Substitutions in an antibody Fv against a RelE/ParE family toxin

Target, a bacterial type II toxin-antitoxin system RelE/ParE family toxin: MPRLVYLAAAQRDPLAILDYIIRESGSLAVGGAFVDRLQAHCEKLASLPGTMGRARPELLPDIRSSAYGSYVIFFRYRDEALEIVNVLEGHRDIESMFGQPPPD

Starting Fv: VH: EVQLVESGGGLIQPGGSLRLSCAASGLTYSNPASSWVRQAPGKGLEWVSVIISPSDIYYADSVKGRFTISRDNSKNTLYLQMNSLRAEDTAVYYCARRDFDGESWGQGTLVTVSS VL: DIQMTQSPSSLSASVGDRVTITCQASQDSIDILNWYQQKPGKAPKLLIYDADILQTGVPSRFSGSGSGTDFTFTISSLQPEDIATYYCQQEFNDQHTFGQGTRLEIK

This is the structural model for those sequences.
């Protein structure tokens, strides 16, 4: 089974998510519980056989996504790892956050 | 607490169109994952569509090409545009919103497709 | 479409009984498997998210387990208010399919 790896942006994303949920719900407990469940879901994705999620070649060639609540987990299979690239709120401008190539 | 109210259901002939609305109130969240689920009289639940983001919109095969989910964040309202309606589309249509602390459902709106 | 098969289709049990409902997917890999309760005349209610995560406000007698294609929903001690139809739902890629439902009645 591939090991789970969080890339740099994905290491920061849970804190940003926690801050957002605390602001919106007024509750550290609600935010903490959601982040814990999100992390457990990422571990489940890495533990299951086969290729998980939906391919997102329009974002990057090897990126896949899986929804969790109102968030989307972006990940890729690399060597023997499932690499979490980002976890983003689903209504954000996803394409701009992955940095589309600039026009010539 | 979020309250969801569906509207726009009614009686329509086959081949007709309806637009369902789902208005949310009491909401401070900006962009929850939102879905439509229907239930024909006496039958089970059938997922219809979900919108998670502008690029993450999915449909059940039975409605693909005929139904379009959308939302207007400024009005906090979810829509389902239903075209080319068929008798088998007759159902109570529920909207649901999922966020980080749970899932809220409306009470449903009845759509009847009959000549 | 992915098919979700629940067993049994209907069930009659006594107050205090342990009730078990199973859900089997037609594919080996399930991203998220949820359990819903629908009481007569009401909208569905999410009880269990992602196989085993009990939702806030849901009594602890409800639980879920399983992975892959085989999932189990359990009520440890049936109560009169648990009369409902129960549905599994899987969320896998572009399919958010419900099982056919299990109607639970009290003897």
């Amino acid at each position: 089974m591939p090991r789970l790896v969080y890339l740099a942006a994905a290491q920061r994303d849970p804190l940003a998510i926690l801050d957002y949920i605390i602001r919106e719900s007024g509750s550290l407990a609600v935010g903490g519980a959601f982040v814990d469940r999100l992390q457990a879901h990422c571990e489940k994705l890495a533990s299951l056989p086969g290729t998980m999620g939906r391919a997102r070649p329009e974002l990057l060639p090897d990126i896949r996504s899986s929804a969790y609540g109102s968030y989307v987990i972006f990940f890729r299979y690399r060597d023997e790892a499932l690499e979490i690239v980002n976890v983003l709120e689903g209504h954000r401008d996803i394409e701009s956050m992955f940095g589309q190539p600039p026009p010539d | 607490e979020v309250q969801l109210v569906e509207s726009g259901g009614g009686l329509i002939q086959p081949g007709g169109s309806l637009r369902l609305s789902c208005a949310a109130s009491g909401l401070t969240y900006s962009n929850p994952a939102s879905s439509w689920v229907r239930q024909a009289p006496g039958k089970g639940l059938e997922w219809v569509s979900v919108i998670i983001s502008p690029s993450d919109i999915y449909y059940a095969d039975s409605v693909k090409g005929r139904f379009t989910i959308s939302r207007d964040n400024s009005k906090n309202t979810l829509y389902l545009q239903m075209n080319s309606l068929r008798a088998e589309d007759t159902a109570v249509y529920y909207c649901a919103r999922r966020d980080f602390d749970g899932e809220s459902w409306g009470q449903g709106t009845l759509v009847t497709v009959s000549s | 479409d992915i098919q979700m098969t629940q067993s049994p289709s209907s069930l009659s049990a006594s107050v205090g009984d342990r009730v078990t409902i199973t859900c089997q997917a037609s594919q080996d890999s399930i991203d998220i498997l949820n359990w819903y309760q629908q009481k007569p005349g009401k909208a569905p209610k999410l009880l269990i998210y992602d196989a085993d995560i009990l939702q806030t406000g849901v009594p602890s007698r409800f639980s879920g387990s399983g992975s892959g294609t085989d999932f189990t929903f359990t009520i440890s001690s049936l109560q009169p208010e648990d009369i409902a139809t129960y549905y599994c739902q899987q969320e896998f890629n572009d399919q958010h399919t419900f099982g056919q439902g299990t109607r639970l009645e009290i003897k």

The site combined a helical face, including Tyr20, Ile21, Val30, Phe34, Arg37, His41 and Lys44, with the strands and turn from Ser65 to Val72 and loops bearing Arg54, Arg56, Gly90 and His91. Binder residues carry the prefix H: for the heavy chain or L: for the light chain, and target residues have no prefix. Numbering is sequential along each chain and follows no antibody scheme. All structures and binding effects here were computed predictions, not measurements.

In the starting model, H:Phe100 lay against the helices, CDR-H2 met Arg54 and Arg56, and the light chain covered His41, Lys44 and Tyr68. Each round was built on the best design so far, the incumbent, and compared with it.

Round 1. H:Ile52Val, H:Ser53Lys and L:Asp31Ser together left the predicted hold on the target far looser than that of the starting design. In CDR-H2, H:Ile52 had grazed Ala67, Val72, Gly90 and His91, while H:Ser53 had rested on Gly90 and hydrogen-bonded to its backbone. In CDR-L1, L:Asp31 had hydrogen-bonded to Ser66. The variant could not be placed reliably on the target, so its contacts were unknown. A long, positive lysine may have fitted poorly where serine approached the backbone, but the three effects could not be separated. The starting design remained the incumbent.

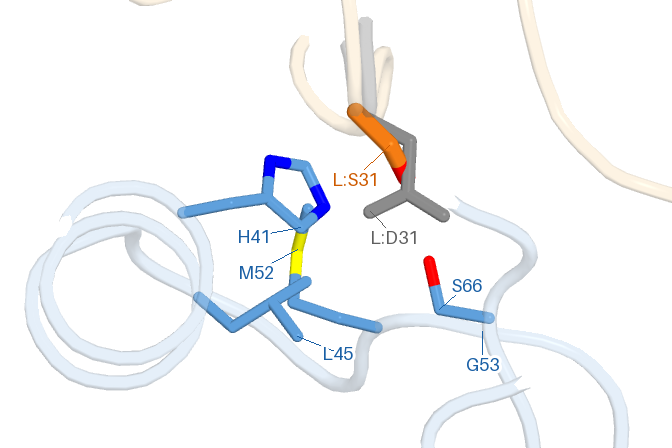
L:Asp31Ser, overlaid on the earlier design's pose near His41, Met52 and Ser66, with the old side chain in gray, the new one in orange and target residues in blue. Only one of the repeated predictions is pictured each time, with dashes for its possible hydrogen bonds; the discussion ignores those that don't recur across predictions.

Round 2. With H:Tyr29Lys, binding was predicted to be essentially untouched. This CDR-H1 residue leaned on Glu24 as either tyrosine or lysine, and the new positive charge formed no salt bridge with it. Elsewhere, L:Asp31 gained a backbone hydrogen bond to Lys44, and L:Asp50 lost its hydrogen bond to His41. The contact with Glu24 apparently did not require an aromatic ring. The substitution was not kept.

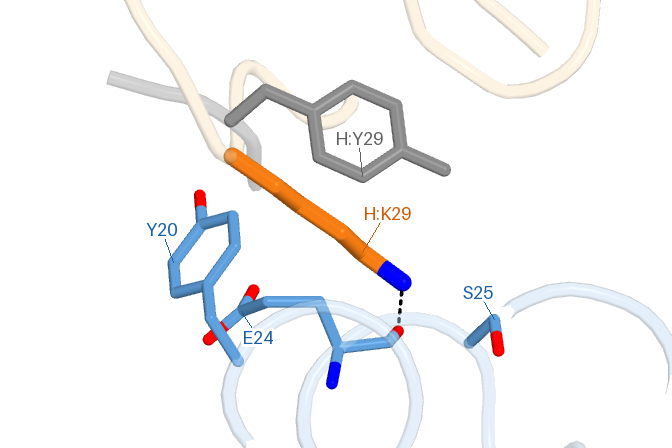
H:Tyr29Lys beside target Tyr20, Glu24 and Ser25.

Round 3. Introducing L:Asp50Val gave far looser predicted binding. The CDR-L2 aspartate had formed a hydrogen bond with His41 and a salt bridge with Lys44. Valine can make neither, and the variant had no dependable binding pose. Because this was a lone substitution, it suggested that a polar, probably acidic, side chain was needed opposite this basic stretch of helix. The incumbent stood.

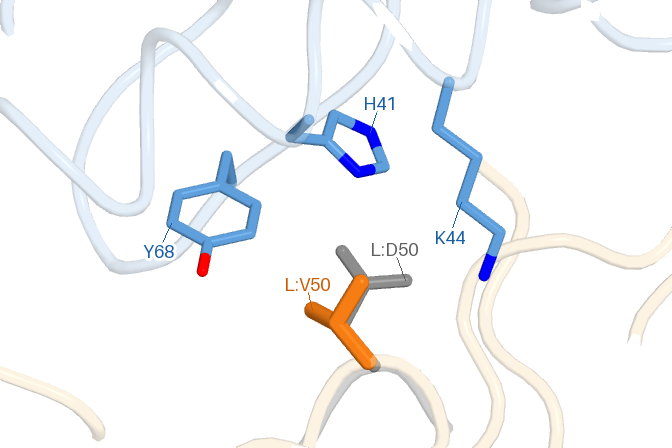
L:Asp50Val, overlaid on the earlier design's pose, with target His41, Lys44 and Tyr68.

Round 4. With H:Arg98Lys and L:Asn93Ser, the modeled complex stayed about as strong as before. Lysine in CDR-H3 sat against Gly69 just as arginine had. Serine in CDR-L3 still touched Arg54 but lacked asparagine's hydrogen bond to its backbone. Meanwhile, H:Ala33 gained packing and a backbone hydrogen bond with Ser70, and H:Phe100 traded contact with Phe34 for Tyr20. The gains and losses from these conservative changes seemed to cancel, and neither substitution was carried forward.

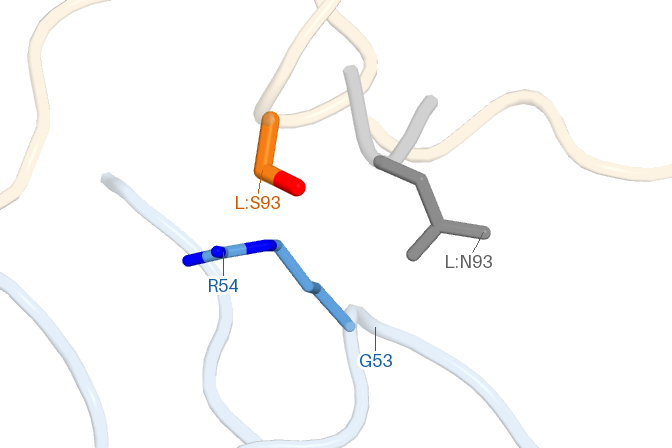
L:Asn93Ser beside target Gly53 and Arg54.

Round 5. L:Tyr49Arg left the binder's predicted hold looser than the incumbent's. This framework tyrosine, just ahead of CDR-L2, had lain against Tyr68 and hydrogen-bonded to the backbone of Gly69. The arginine variant's placement was too uncertain to assign contacts. A flexible cation was probably a poor replacement for a ring against Tyr68, particularly on a surface already carrying basic residues. Tyrosine was retained.

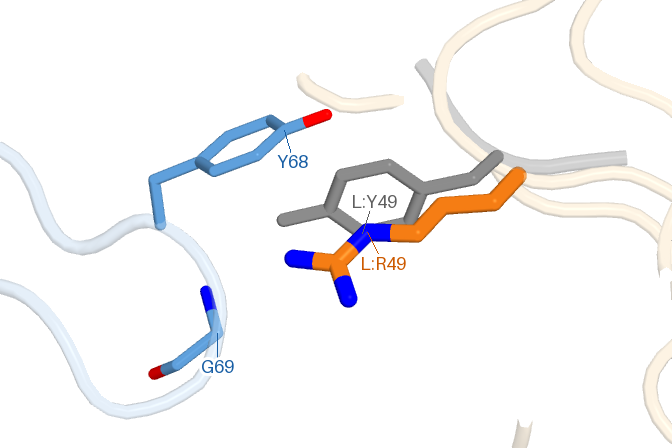
L:Tyr49Arg with target Tyr68 and Gly69.

Round 6. When H:Ser53Asp, H:Ser55Tyr and H:Arg98Leu were made, predicted binding was severely compromised. The two CDR-H2 serines had hydrogen-bonded to the Gly90 backbone and to Arg56, respectively, and H:Arg98 had contacted Gly69. No trustworthy pose emerged for the variant. Added charge and bulk may have disrupted the close fit of CDR-H2, although leucine in CDR-H3 could also have been responsible. As in round 1, H:Ser53 changed alongside other residues, so its own part was unresolved. All three were discarded.

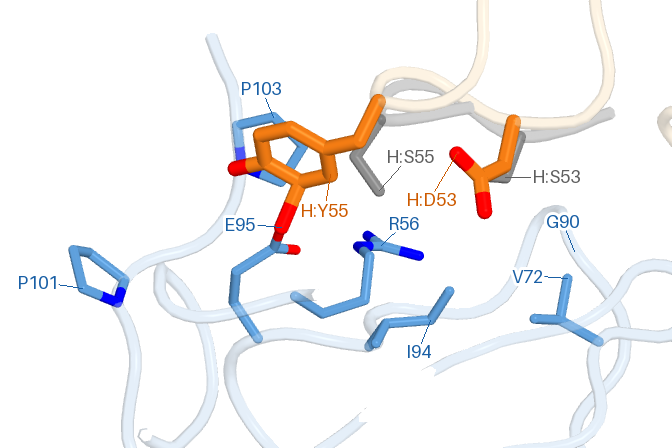
H:Ser55Tyr and H:Ser53Asp among target residues including Arg56, Val72, Gly90 and Ile94.

Round 7. Introducing L:Asp50Glu and L:His96Tyr produced tighter predicted binding. Where aspartate had engaged His41 and Lys44, glutamate formed a salt bridge with Arg37 and both hydrogen-bonded to and rested against Tyr68. In CDR-L3, L:His96 had made no consistent contact, and tyrosine only brushed Ala67. H:Ala33 gained a backbone hydrogen bond to Ser70, H:Ile52 settled against Ser70, and H:Asp56 against Val72. In exchange, L:Asp31 lost its bond to Ser66, and L:Tyr49 lost its contacts with Tyr68 and Gly69. Keeping the charge that valine had removed while extending its reach was a plausible explanation, though a contribution from L:Tyr96 could not be excluded. The double variant became the incumbent.

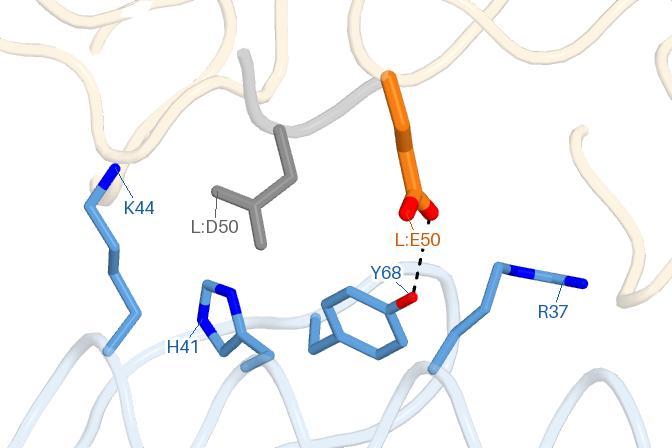
L:Asp50Glu with target Arg37, His41, Lys44 and Tyr68.

Round 8. Owing to H:Tyr29Arg and L:Tyr96Leu, the modeled complex weakened. In the incumbent, H:Tyr29 lay against Glu24 and made a backbone hydrogen bond to Tyr20. Arginine gave up both for a salt bridge with Glu89, and L:Leu96 lost the light touch on Ala67. The new charge pair apparently did not make up for what was lost, but the cost could have arisen at either position. The incumbent was unchanged.

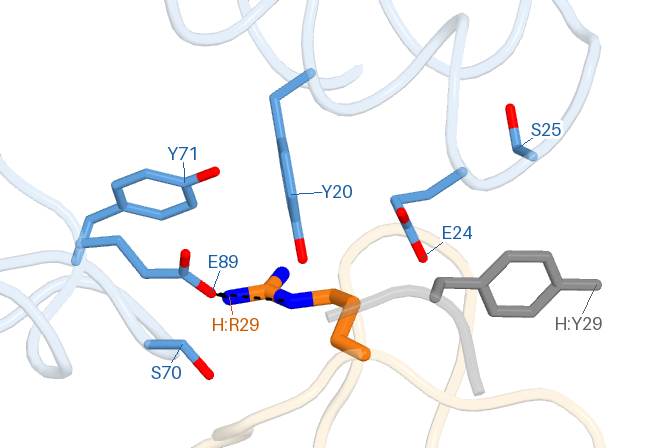
H:Tyr29Arg among target residues including Tyr20, Glu24, Tyr71 and Glu89.

Round 9. H:Tyr29Ala and H:Ala33Thr left the computed grip looser than the incumbent's. H:Ala29 only skimmed Tyr20, without tyrosine's backbone bond or its contact with Glu24. H:Thr33 kept the backbone hydrogen bond to Ser70 and added a bond to the Gly69 backbone, but no longer nestled against Ser70. Packing was also lost between H:Ile52 and Ser70, H:Asp56 and Val72, and L:Ile30 and Lys44. These scattered losses suggested that the two CDR-H1 substitutions together seated the Fv less closely. Neither was kept.

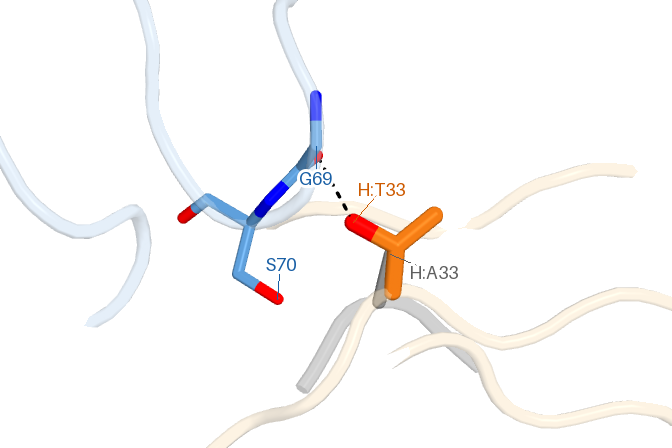
H:Ala33Thr beside target Gly69 and Ser70.

Round 10. With H:Pro32Ser, binding was predicted to improve. The residue itself did little at the interface: proline had grazed Ser70, and serine grazed Ser70 and His91. Its neighbor H:Asn31, however, gained backbone hydrogen bonds to Tyr20 and Ser70 and packed against Tyr20, while H:Ala33 lost its backbone bond to Ser70. Proline restricts backbone geometry, so removing it probably let CDR-H1 settle into a more complementary shape. This variant became the incumbent.

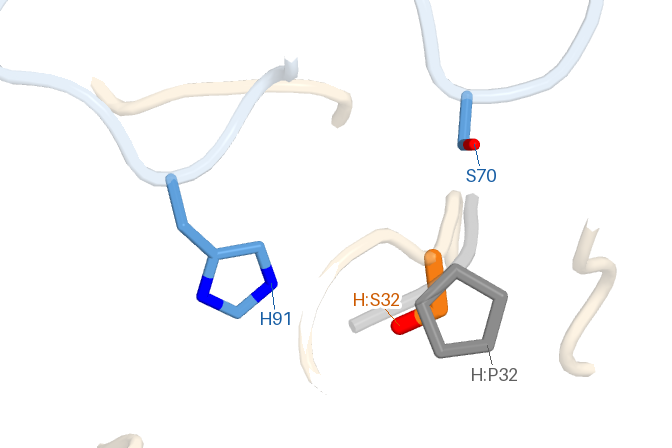
H:Pro32Ser with target Ser70 and His91.

Round 11. Bringing in H:Ala33Arg, L:Ile32Leu and L:Asp94Glu gave tighter computed binding. H:Arg33 spanned Gly69 and Ser70, where alanine had met only Ser70. L:Leu32 preserved isoleucine's contacts with His41 and Tyr68. In CDR-L3, L:Glu94 retained the salt bridge with Arg54 and also lay against that residue. Arg54 further gained a backbone hydrogen bond with H:Ser55 and recovered its salt bridge with H:Asp56, while L:Phe92 reached Leu45. Fuller engagement of Arg54 may have helped, but no substitution could be credited alone. All three passed into the incumbent.

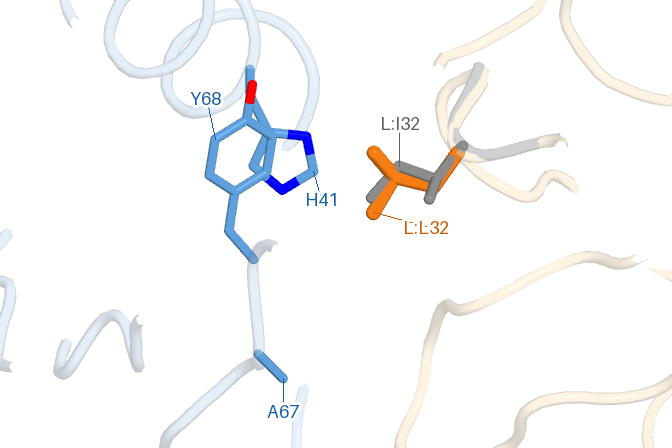
L:Ile32Leu beside target His41, Ala67 and Tyr68.

Round 12. Owing to H:Ser30Ala and L:Glu94Arg, the predicted complex weakened sharply. H:Ser30 had made both backbone and side-chain hydrogen bonds to Tyr20, and L:Glu94 had paired with Arg54. The variant found no reliable position on the target. Alanine removed a hydroxyl, while arginine put a positive charge opposite Arg54. Repulsion seemed the likelier cause, although this round alone could not distinguish the two. The incumbent stood.

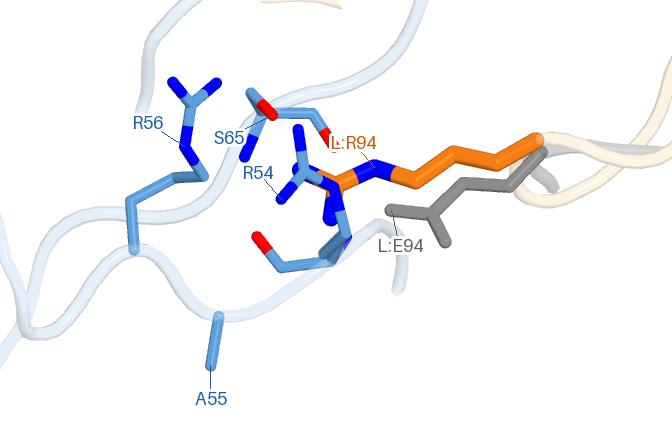
L:Glu94Arg, overlaid on the earlier design's pose, with target Arg54, Ala55, Arg56 and Ser65.

Round 13. H:Tyr29Ser and H:Ser30Ala left the predicted hold about as it was. H:Ser29 exchanged tyrosine's contact with Glu24 for a hydrogen bond to Tyr20. H:Ala30 lost the side-chain bond to Tyr20 but made backbone hydrogen bonds to Tyr20 and His91. Elsewhere, L:Asp28 lost contact with Leu48. The tolerance of alanine pointed toward L:Glu94Arg as the main liability in round 12, with the caveat that the new H:Ser29 hydroxyl may have compensated here. The pair was not adopted.

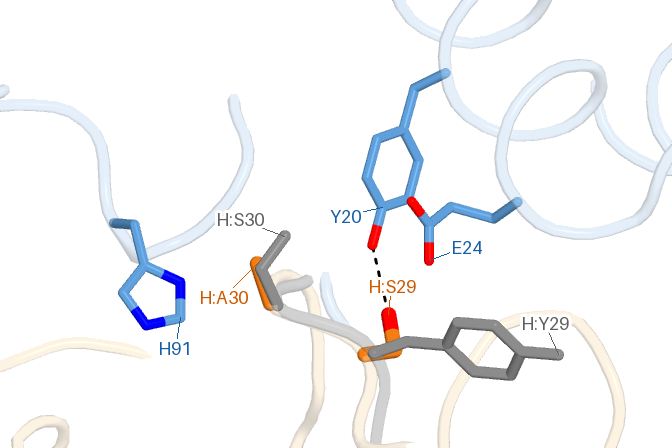
H:Ser30Ala and H:Tyr29Ser with target Tyr20, Glu24 and His91.

Round 14. When H:Ser32Pro, H:Arg33Gln and L:Glu94Asp were made, modeled binding was compromised. Proline grazed Ser70 as serine had, but H:Asn31 lost its backbone bond and packing with Tyr20, along with a hydrogen bond to Tyr71. H:Gln33 touched Gly69 and bonded to its backbone but left Ser70. The shorter L:Asp94 made no lasting contact, giving up the salt bridge with Arg54. New packing of H:Tyr58 on Arg54 and L:Asn93 on Gly53 apparently did not compensate. The H:Asn31 losses largely mirrored the gains of round 10, consistent with proline constraining the loop, though the other substitutions may have shared the cost. None was kept.

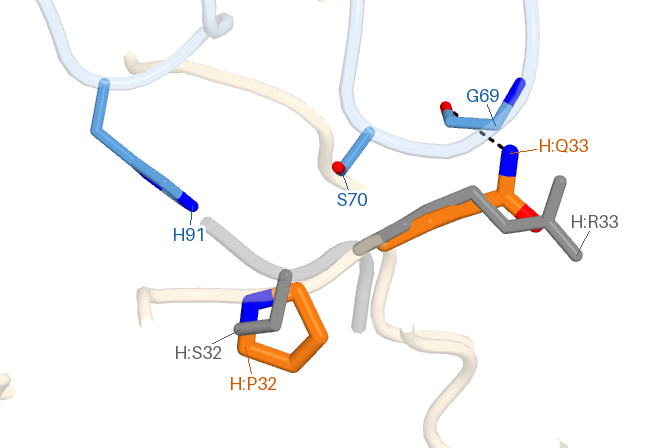
H:Arg33Gln and H:Ser32Pro beside target Gly69, Ser70 and His91.

Round 15. Introducing H:Ser55Thr and L:Ser29Thr gave tighter predicted binding. H:Thr55 kept serine's backbone hydrogen bond to Arg54, and neither L:Ser29 nor L:Thr29 in CDR-L1 touched the target consistently. The gains lay elsewhere: H:Asn31 packed against Tyr71, and L:Glu94 hydrogen-bonded to the Ala67 backbone. The substituted residues' own contacts did not explain the result, although beta-branched threonine might have steadied one or both loops. Both were carried forward.

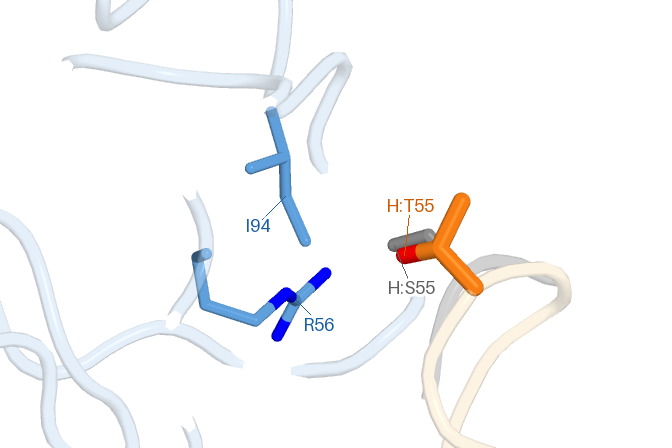
H:Ser55Thr with target Arg56 and Ile94.

The round 15 variant was the best design overall and was predicted to bind far better than the starting Fv. It carried H:Pro32Ser, H:Ala33Arg, H:Ser55Thr, L:Ser29Thr, L:Ile32Leu, L:Asp50Glu, L:Asp94Glu and L:His96Tyr, and its interface was modeled with confidence.

Final Fv: VH: EVQLVESGGGLIQPGGSLRLSCAASGLTYSNSRSSWVRQAPGKGLEWVSVIISPTDIYYADSVKGRFTISRDNSKNTLYLQMNSLRAEDTAVYYCARRDFDGESWGQGTLVTVSS VL: DIQMTQSPSSLSASVGDRVTITCQASQDTIDLLNWYQQKPGKAPKLLIYEADILQTGVPSRFSGSGSGTDFTFTISSLQPEDIATYYCQQEFNEQYTFGQGTRLEIK

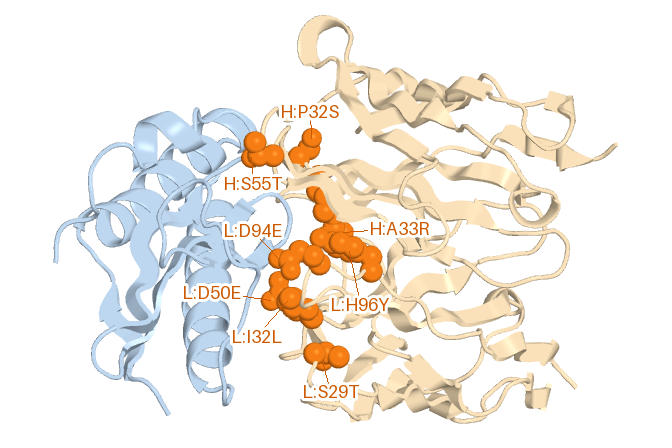
The whole final complex, with the target in pale blue, the binder in pale orange and the side chains that differ from the start as orange spheres.

The predictions favored acidic side chains facing this target's basic patches. L:Glu50 paired with Arg37, L:Asp31 with Lys44, and H:Asp56 with Arg54 and Arg56. L:Glu94 paired with Arg54 when introduced, though its contact in the final model was with the Ala67 backbone. Glutamate at L:50 and L:94 accompanied better predicted binding than aspartate, always alongside other substitutions. Nonpolar contact came from H:Phe100 on the patch around Ile21, Val30 and Phe34, and from L:Ile30 and L:Phe92 on Leu45 and Leu48, although these three binder residues were never varied. An aliphatic residue at L:32 covered His41 and Tyr68.

In CDR-H1, the models favored serine over proline at H:32, with H:Asn31 seated against Tyr20, Ser70 and Tyr71, and accommodated arginine at H:33 across Gly69 and Ser70. H:29 tolerated lysine, or serine beside H:Ala30, but no variant there improved on tyrosine. The best designs kept small hydroxyl side chains at H:53 and H:55. The predictions argued against valine at L:50, arginine at L:49 and probably a positive charge at L:94, and less certainly against added charge or large side chains at H:53 and H:55.